# Side chains at the interface of a nanobody and a cupin protein

The target is a cupin domain-containing protein from Pseudomonadota.

Target sequence: MDRLSIAGALGTLTDSGESYKRLLEKADFDVGMYKPGEIDDQTPHIRDEIYIVASGTGTFFCAGERQEFGPGDVFYVAAGVEHRFETFSNDFATWVVFLGART

Starting nanobody, numbered sequentially like the target: QVQLQESGGGLVQAGGSLRLSCAASGSLSSNYIMGWYRQAPGKEREQVAGILDPRRAFYADSVKGRFTISRDNDTVYLQMNSLKPEDTAVYYCAAYDEDDAFLISDIDYWGQGTQVTVSS

Modelled complex:
């Protein structure tokens, strides 16, 4: 059984000192946890992705639109689309699911 | 290691054009994204455009329709048309493997930057 938990994922980020870490990888997708520091300074992505808010609240910008979010909210972002978490609470963390094989 | 060198920056009047180039001194993997970032005084560094291959190029919303990115092996170009004073910044070339660089701070290679100044 492949199981991830929010607490386990956040513990892994703390232990590694990283803001993002891929935690489960299959042929056609991977799942990671992302906990940004002061700002969301992601690189552009070449795969489609899904965010599933694990904790916290804030505002998500995607393709010229803004939406407030809370725990459990899901965002889909197509490859290459400009997006960012513009504001977020100190406890914000999100699952990141990248869709498609890694190149 | 790989070194990136930008060229083509300068001073231009609003409405004008510039073409930036960036060449890698070593070989990059074919799965490396090459791109351009910019930083204006007092602002955060922001993505301008990136490219893996001719079918997968990305642009910031603020430059779509005005800027065109292209790539020939390990050399990337940015054609900047219809320039505005708001485009004034230092432009940095970057190269990264998406699998290894989720954040801008994780990008593998940066150039030294080239100044673009657009006067009104």
């Amino acid at each position: 059984m492949d199981r991830l938990s929010i607490a386990g994922a956040l513990g892994t980020l703390t232990d590694s000192g990283e803001s993002y870490k891929r935690l489960l990888e299959k042929a056609d997708f991977d799942v990671g946890m992302y906990k940004p520091g002061e700002i969301d300074d992601q690189t552009p992505h070449i795969r489609d992705e899904i965010y599933i808010v694990a904790s916290g609240t804030g505002t998500f910008f995607c393709a010229g639109e803004r939406q407030e979010f809370g725990p459990g909210d899901v965002f889909y972002v197509a490859a290459g689309v400009e997006h960012r978490f513009e504001t977020f609470s100190n406890d914000f963390a999100t699952w990141v699911v990248f869709l498609g094989a890694r190149t | 290691q790989v070194q990136l060198q930008e060229s083509g920056g300068g001073l231009v009047q609003a409405g004008g054009s510039l073409r930036l180039s960036c060449a890698a001194s070593g070989s990059l993997s074919s799965n490396y994204i090459m791109g351009w970032y910019r930083q204006a005084p007092g602002k955060e560094r922001e993505q301008v455009a990136g490219i893996l291959d001719p079918r997968r190029a990305f642009y910031a919303d603020s430059v779509k329709g005005r800027f065109t990115i292209s790539r020939d092996n390990d050399t990337v170009y940015l054609q900047m048309n219809s320039l505005k004073p708001e485009d004034t910044a230092v432009y940095y070339c970057a190269a990264y493997d998406e699998d290894d660089a989720f954040l801008i701070s994780d990008i593998d290679y940066w150039g030294q930057g080239t100044q673009v100044t657009v006067s009104s």

None of these binders was made or tested, so every structure and binding effect below is a computed prediction.

## The pocket around binder position 102

The Phe102Arg variant was predicted to bind far worse than the starting design. In the binder's CDR3 loop, Phe102 had nestled among the target's Tyr20, Tyr34, Gln42, His45, Val96 and Phe98, while its backbone hydrogen-bonded to target Thr43. With arginine, the binder could not be placed reliably. A charged side chain probably suited this largely aromatic, nonpolar pocket poorly.

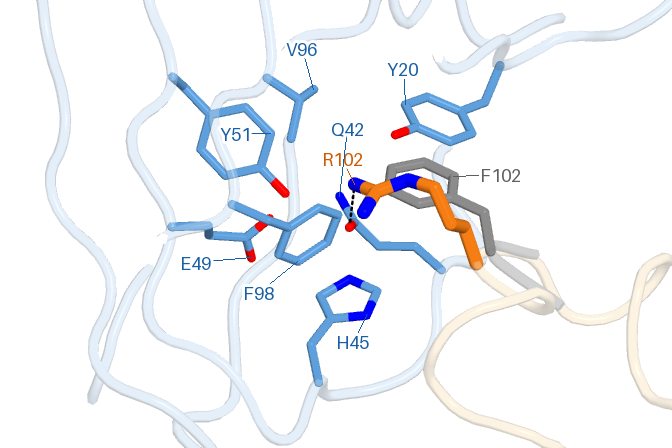
Phe102Arg, with the old side chain in gray, the new one in orange, and target residues including Tyr20, His45 and Phe98 in blue. Throughout, dashed lines are the polar contacts of just the one model drawn; the text goes by what most predictions agree on, which may be fewer bonds.

The Leu52Asp+Phe102Leu variant lost heavily on predicted affinity. Leu52, in CDR2, had only grazed target Ile46, whereas Phe102 had filled the pocket. No dependable complex emerged. Leucine is hydrophobic but lacks a broad, flat ring, and aspartate is an awkward neighbor for isoleucine, so either swap could have contributed.

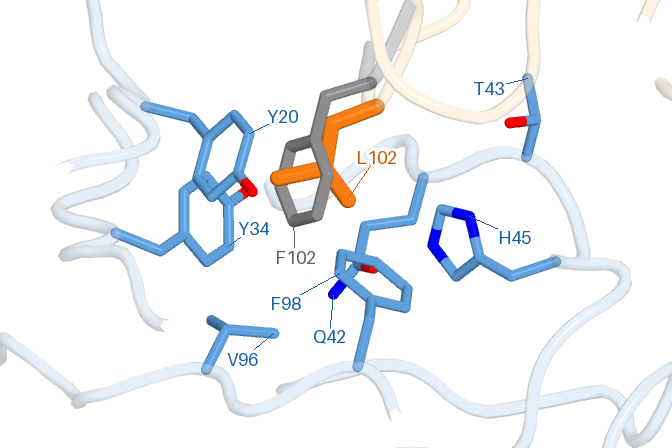
Phe102Leu with target Tyr20, Tyr34, His45 and Phe98.

When Tyr96Phe+Phe102Leu was introduced, the modelled complex was far weaker. Binder Tyr96 had rested against target Thr43, but the new binder's position was too uncertain to assign contacts. Since the other swap removed only a hydroxyl, suspicion fell on the recurring Leu102, although it was never tried alone.

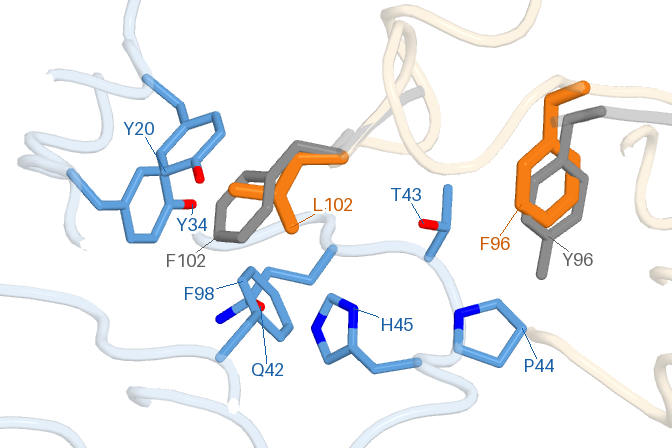
Tyr96Phe+Phe102Leu with target Tyr34, Thr43, Pro44 and Phe98.

The Phe102Asn+Ile104Lys variant was judged far worse in predicted binding. Binder Ile104 had lain against target Asp41 and shared a backbone hydrogen bond with it. Lysine might in principle pair with that acid, but no trustworthy arrangement was found. The small, polar asparagine plausibly left the pocket underfilled.

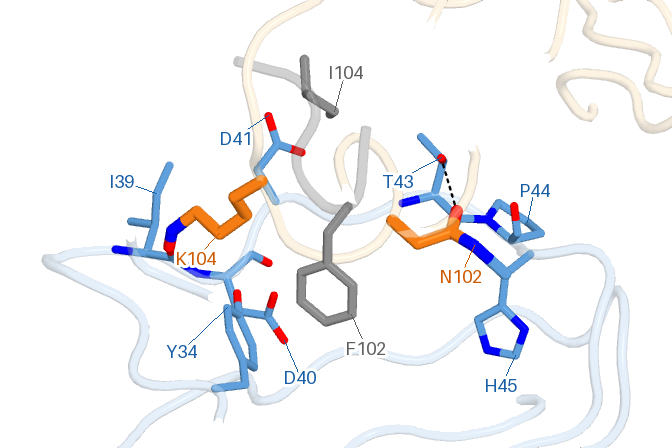
Phe102Asn+Ile104Lys with target Tyr34, Asp41, Thr43 and His45.

## The Asp41–Thr43 loop and the target's tail

The Asn31Arg+Tyr96Ala variant was expected to bind worse than the starting design, still the best design so far. In CDR1, Asn31 had hydrogen-bonded to the backbone of target Thr103, and arginine kept the contact without the bond. Alanine lost Tyr96's steady contact with target Thr43, and binder Glu98 lost its hydrogen bond to the backbone of target Ile46. Any of these losses could have mattered.

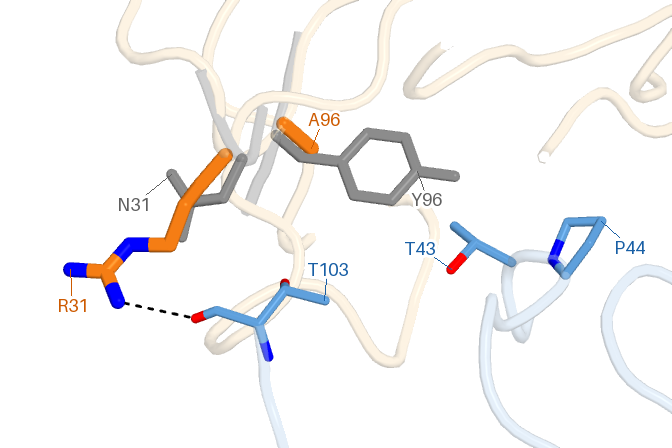
Asn31Arg+Tyr96Ala with target Thr43, Pro44 and Thr103.

The Ile104Phe variant lost on predicted affinity. Phenylalanine preserved both the contact and the backbone hydrogen bond with target Asp41. Elsewhere, binder Leu52 settled against target Ile46, but binder Glu98 lost its bond to that residue and binder Leu103 left target Gln42. The bulkier ring may have shifted CDR3 without finding a new partner.

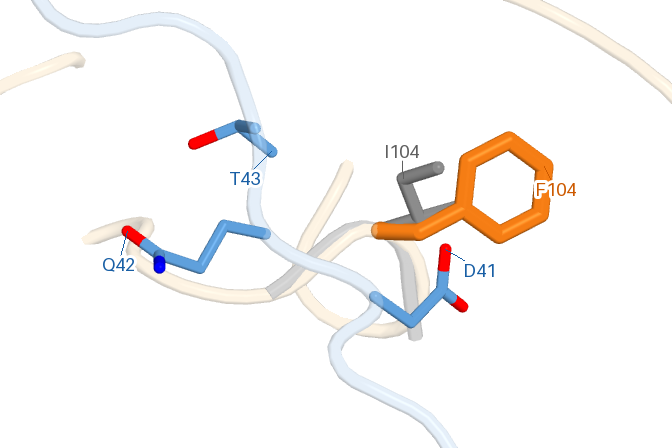
Ile104Phe with target Asp41, Gln42 and Thr43.

## The arginine patch and the surface around Ile46

When Asp99Ile was introduced, the modelled complex was about as tight as before, and the swap was not kept. Binder Asp99 had formed a salt bridge with target Arg102. Isoleucine gave that up but still leaned on Arg102, and its backbone hydrogen-bonded to target Arg22. Binder Glu98 also gained a salt bridge to target Arg47, so the gains may have offset the loss.

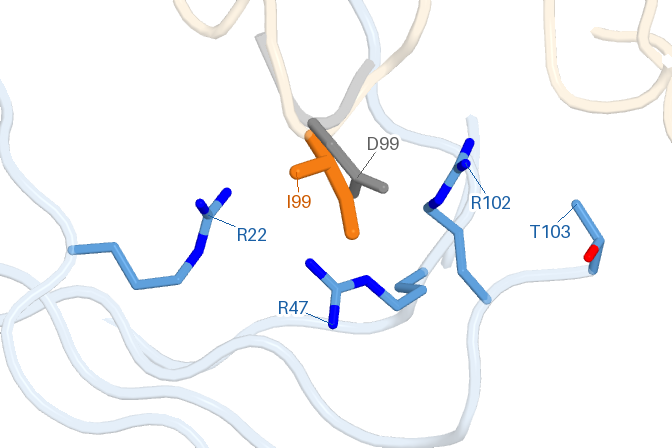
Asp99Ile with target Arg22, Arg47 and Arg102.

The Phe58Tyr+Leu103Gly variant was judged worse in predicted binding. In CDR2, Tyr58 kept phenylalanine's contacts with target Ile46 and Gly80 and added Ala79. Leu103 had covered target Tyr34, Asp41 and Gln42, whereas glycine lost Tyr34 and only brushed the loop. Binder Tyr37 and Gln47 reached target Thr43, but Tyr96, Ala101 and Phe102 each lost an interaction with it. Removing the leucine may have loosened CDR3 beside the pocket.

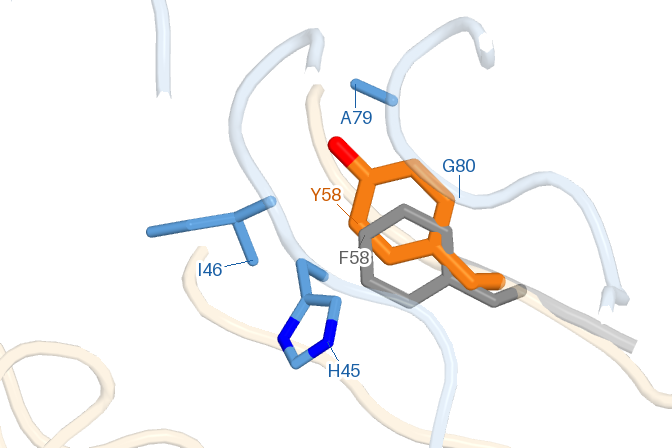
Phe58Tyr with target His45, Ile46, Ala79 and Gly80.

The Glu98Trp variant was predicted to bind better and became the best design so far. Binder Glu98 had touched target His45 and Ile46 and hydrogen-bonded to the latter's backbone. Tryptophan gave up His45 and the bond but spread across Ile46, Arg47 and Arg102. Arginines need not be met with acids: their long stems and flat, charged tips can lie against an aromatic ring, which probably helped here.

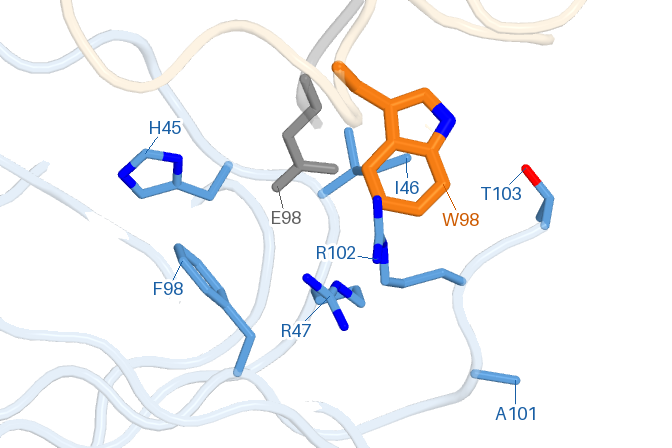
Glu98Trp with target Ile46, Arg47 and Arg102.

Against the Trp98 design, the Phe58Tyr+Asp99Thr variant won on predicted affinity, and both swaps were carried forward. Binder position 58 stayed on target Gly80 and moved from Pro44 to Ile46. Thr99 lay against target Arg102 and hydrogen-bonded to it through its own backbone, replacing aspartate's salt bridge and its bond to Arg22.

Binder Asp100 took over the salt bridge to Arg102, and Leu103 gained contact with target Asp41, although Ala101 lost its bond to target Thr43. The arginine thus kept an acidic partner, which may have helped, but neither swap could be credited alone.

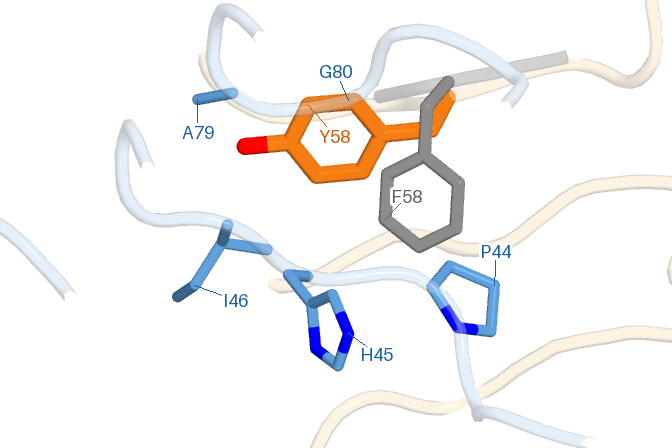
Phe58Tyr with target Pro44, Ile46 and Gly80.

## CDR2 and the residues flanking Phe102

When Tyr58Ile+Leu103Arg was introduced, the modelled complex was far weaker. Binder Ile58 retained target Ile46 and Gly80 and added Pro44. Arg103 made a salt bridge to target Asp41 and a hydrogen bond to Ser19, but abandoned Tyr34. Among other shifts, binder Asp61 parted from target Glu82, and Tyr96 from target Thr43. The contacts did not readily explain so large a drop, though new polar bonds may not have repaid the loss of leucine's nonpolar cover on Tyr34.

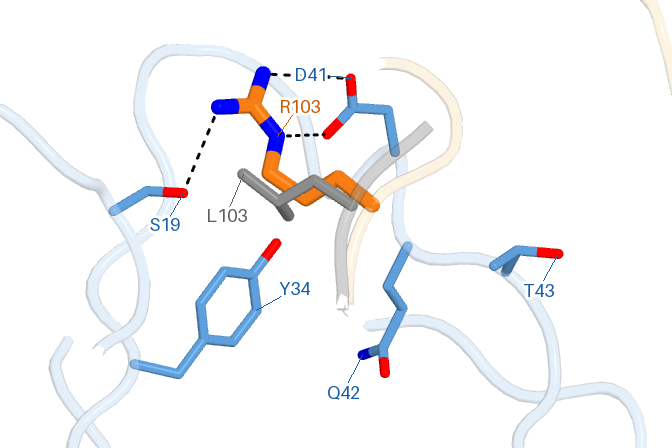
Leu103Arg with target Ser19, Tyr34, Asp41 and Gln42.

The Ala101Val variant was judged about equivalent in predicted binding and was not kept. Both alanine and valine merely skimmed target Thr43, so the extra methyl groups apparently found little to touch.

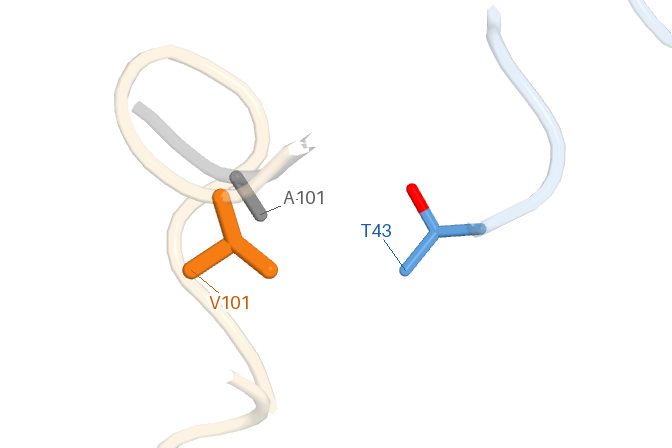
Ala101Val with target Thr43.

The Ala57Thr+Asp100Glu variant was expected to bind better and became the best design so far, adding both swaps to Tyr58, Trp98 and Thr99. In CDR2, Ala57 had made no lasting contact, and threonine just reached target Gly80. Glu100 kept the salt bridge to target Arg102, while binder Leu52 replaced Tyr58 against target Ile46. Glutamate's longer reach may have eased the pairing, but these modest changes did not clearly account for the gain.

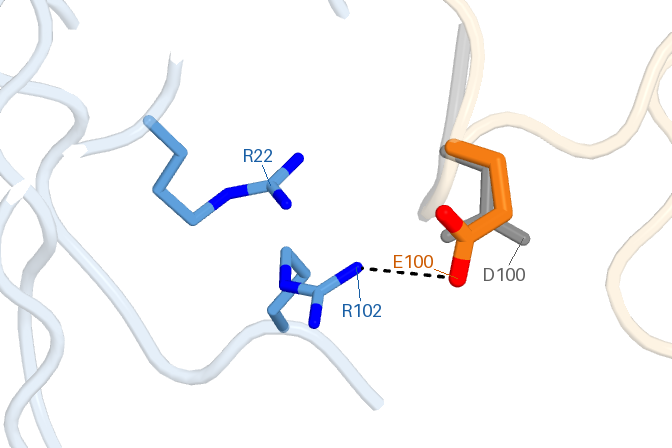
Asp100Glu with target Arg22 and Arg102.

## CDR3 from the pocket to Arg102

Against the best design so far, the Glu100Lys+Phe102Tyr variant lost on predicted affinity. Lysine broke the salt bridge and scarcely met target Arg102, as would be expected of like charges. Tyr102 stayed in the pocket, kept the backbone bonds to target Thr43 and added a hydrogen bond to Gln42, but lost Val96. With the charge reversed alongside it, the hydroxyl's own effect remained unknown.

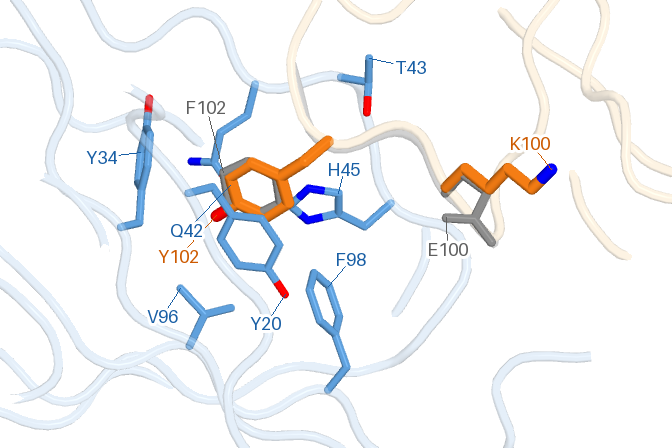
Glu100Lys+Phe102Tyr with target Tyr20, Gln42, Val96 and Phe98.

When Tyr96Phe+Phe102Pro was introduced, the modelled complex was far weaker. Binder Phe96 held on to target Thr43 and added Pro44. Pro102 retained backbone hydrogen bonding with Thr43 but lost all of phenylalanine's packing in the pocket. This suggested that the backbone bonds could not make up for a vacant pocket.

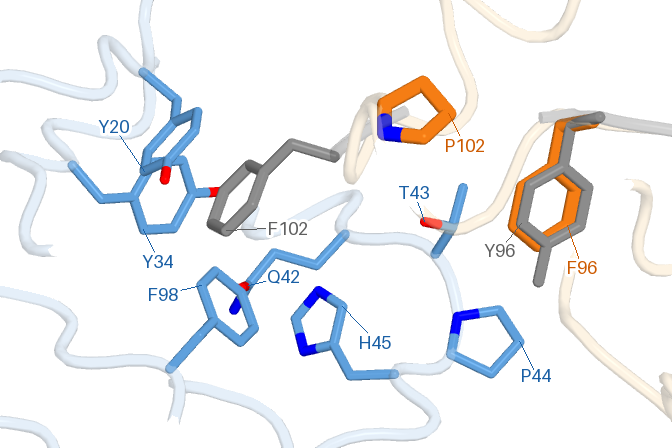
Tyr96Phe+Phe102Pro with target Tyr20, Tyr34, Thr43 and Pro44.

The Thr99Phe+Leu103Met variant was judged worse in predicted binding. In the best design so far, Thr99's backbone had bonded to both Arg22 and Arg102 of the target. Phenylalanine kept only the Arg22 bond, although it spread over Arg22, Glu25, Arg47 and Arg102. Met103 retained target Tyr34 but lost Asp41 and Gln42. The wider contact at one position apparently did not cover the combined losses.

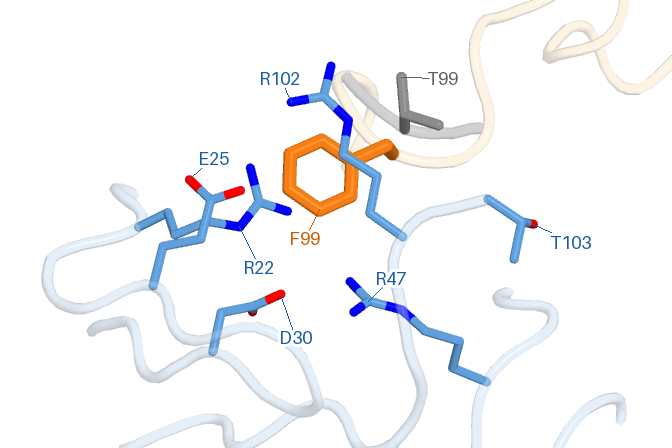
Thr99Phe with target Arg22, Glu25, Arg47 and Arg102.

The Trp98Met+Ile104Leu variant was predicted to bind far worse. Binder Trp98 had spanned target Ile46, Arg47, Arg102 and Thr103, whereas methionine reached only Ile46, and binder Thr99 picked up Thr103. Leu104 preserved isoleucine's interactions with target Asp41. The missing ring was the likelier cause, although the earlier Ile104Phe showed that a swap at 104 could cost predicted affinity with its own contacts intact.

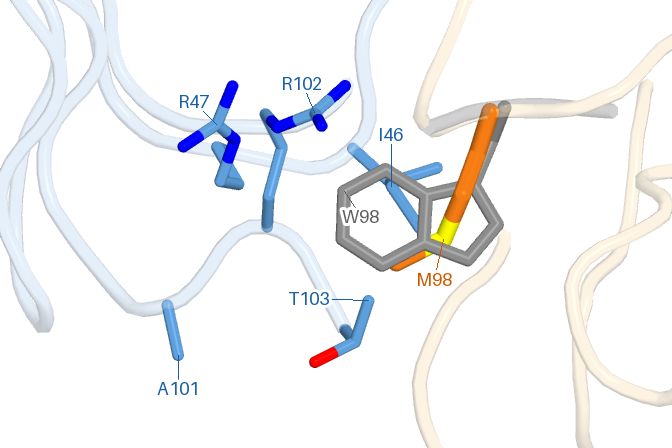
Trp98Met with target Ile46, Arg47, Arg102 and Thr103.

## What this target wants from a binder

The best design overall carried Ala57Thr+Phe58Tyr+Glu98Trp+Asp99Thr+Asp100Glu. It was predicted to bind far better than the starting nanobody, with a confidently modelled interface.

Final nanobody: QVQLQESGGGLVQAGGSLRLSCAASGSLSSNYIMGWYRQAPGKEREQVAGILDPRRTYYADSVKGRFTISRDNDTVYLQMNSLKPEDTAVYYCAAYDWTEAFLISDIDYWGQGTQVTVSS

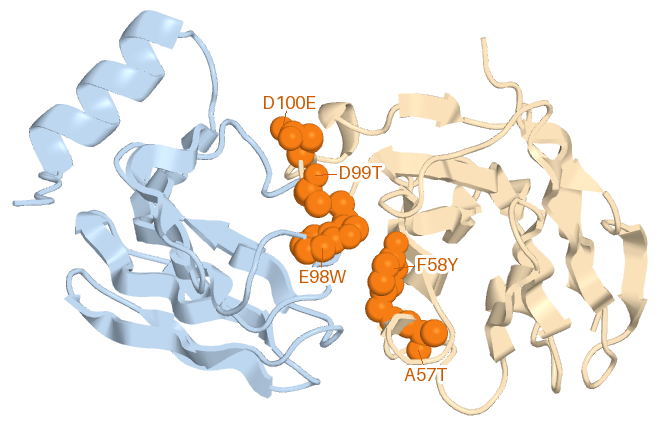
The final complex, with the target in pale blue, the binder in pale orange, and side chains that differ from the start as orange spheres.

The predictions favored a binder anchored by CDR3, with aromatic rings at two sites. Phe102 filled the pocket lined by the target's Tyr20, Tyr34, His45, Val96 and Phe98, and every variant replacing it fared worse, far worse when the replacement was not aromatic. Trp98 lay across target Ile46, Arg47 and Arg102, and was the only swap to improve predicted binding on its own.

Around these anchors, the predictions favored keeping Tyr96, Leu103 and Ile104 against the target's Asp41–Thr43 loop, with Leu103 also covering Tyr34. Near target Arg102, they favored a compact threonine at binder position 99 and an acid at 100. In CDR2, they favored Thr57 and Tyr58 near target Gly80. Most of these supporting preferences came from paired swaps and were therefore less certain. Position 101 accepted alanine or valine equally.

The predictions argued against a charged or small residue at 102 and a bulky ring at 104. More tentatively, they argued against a positive charge at 100, losing the ring at 98, or trading away Leu103, even for a new salt bridge.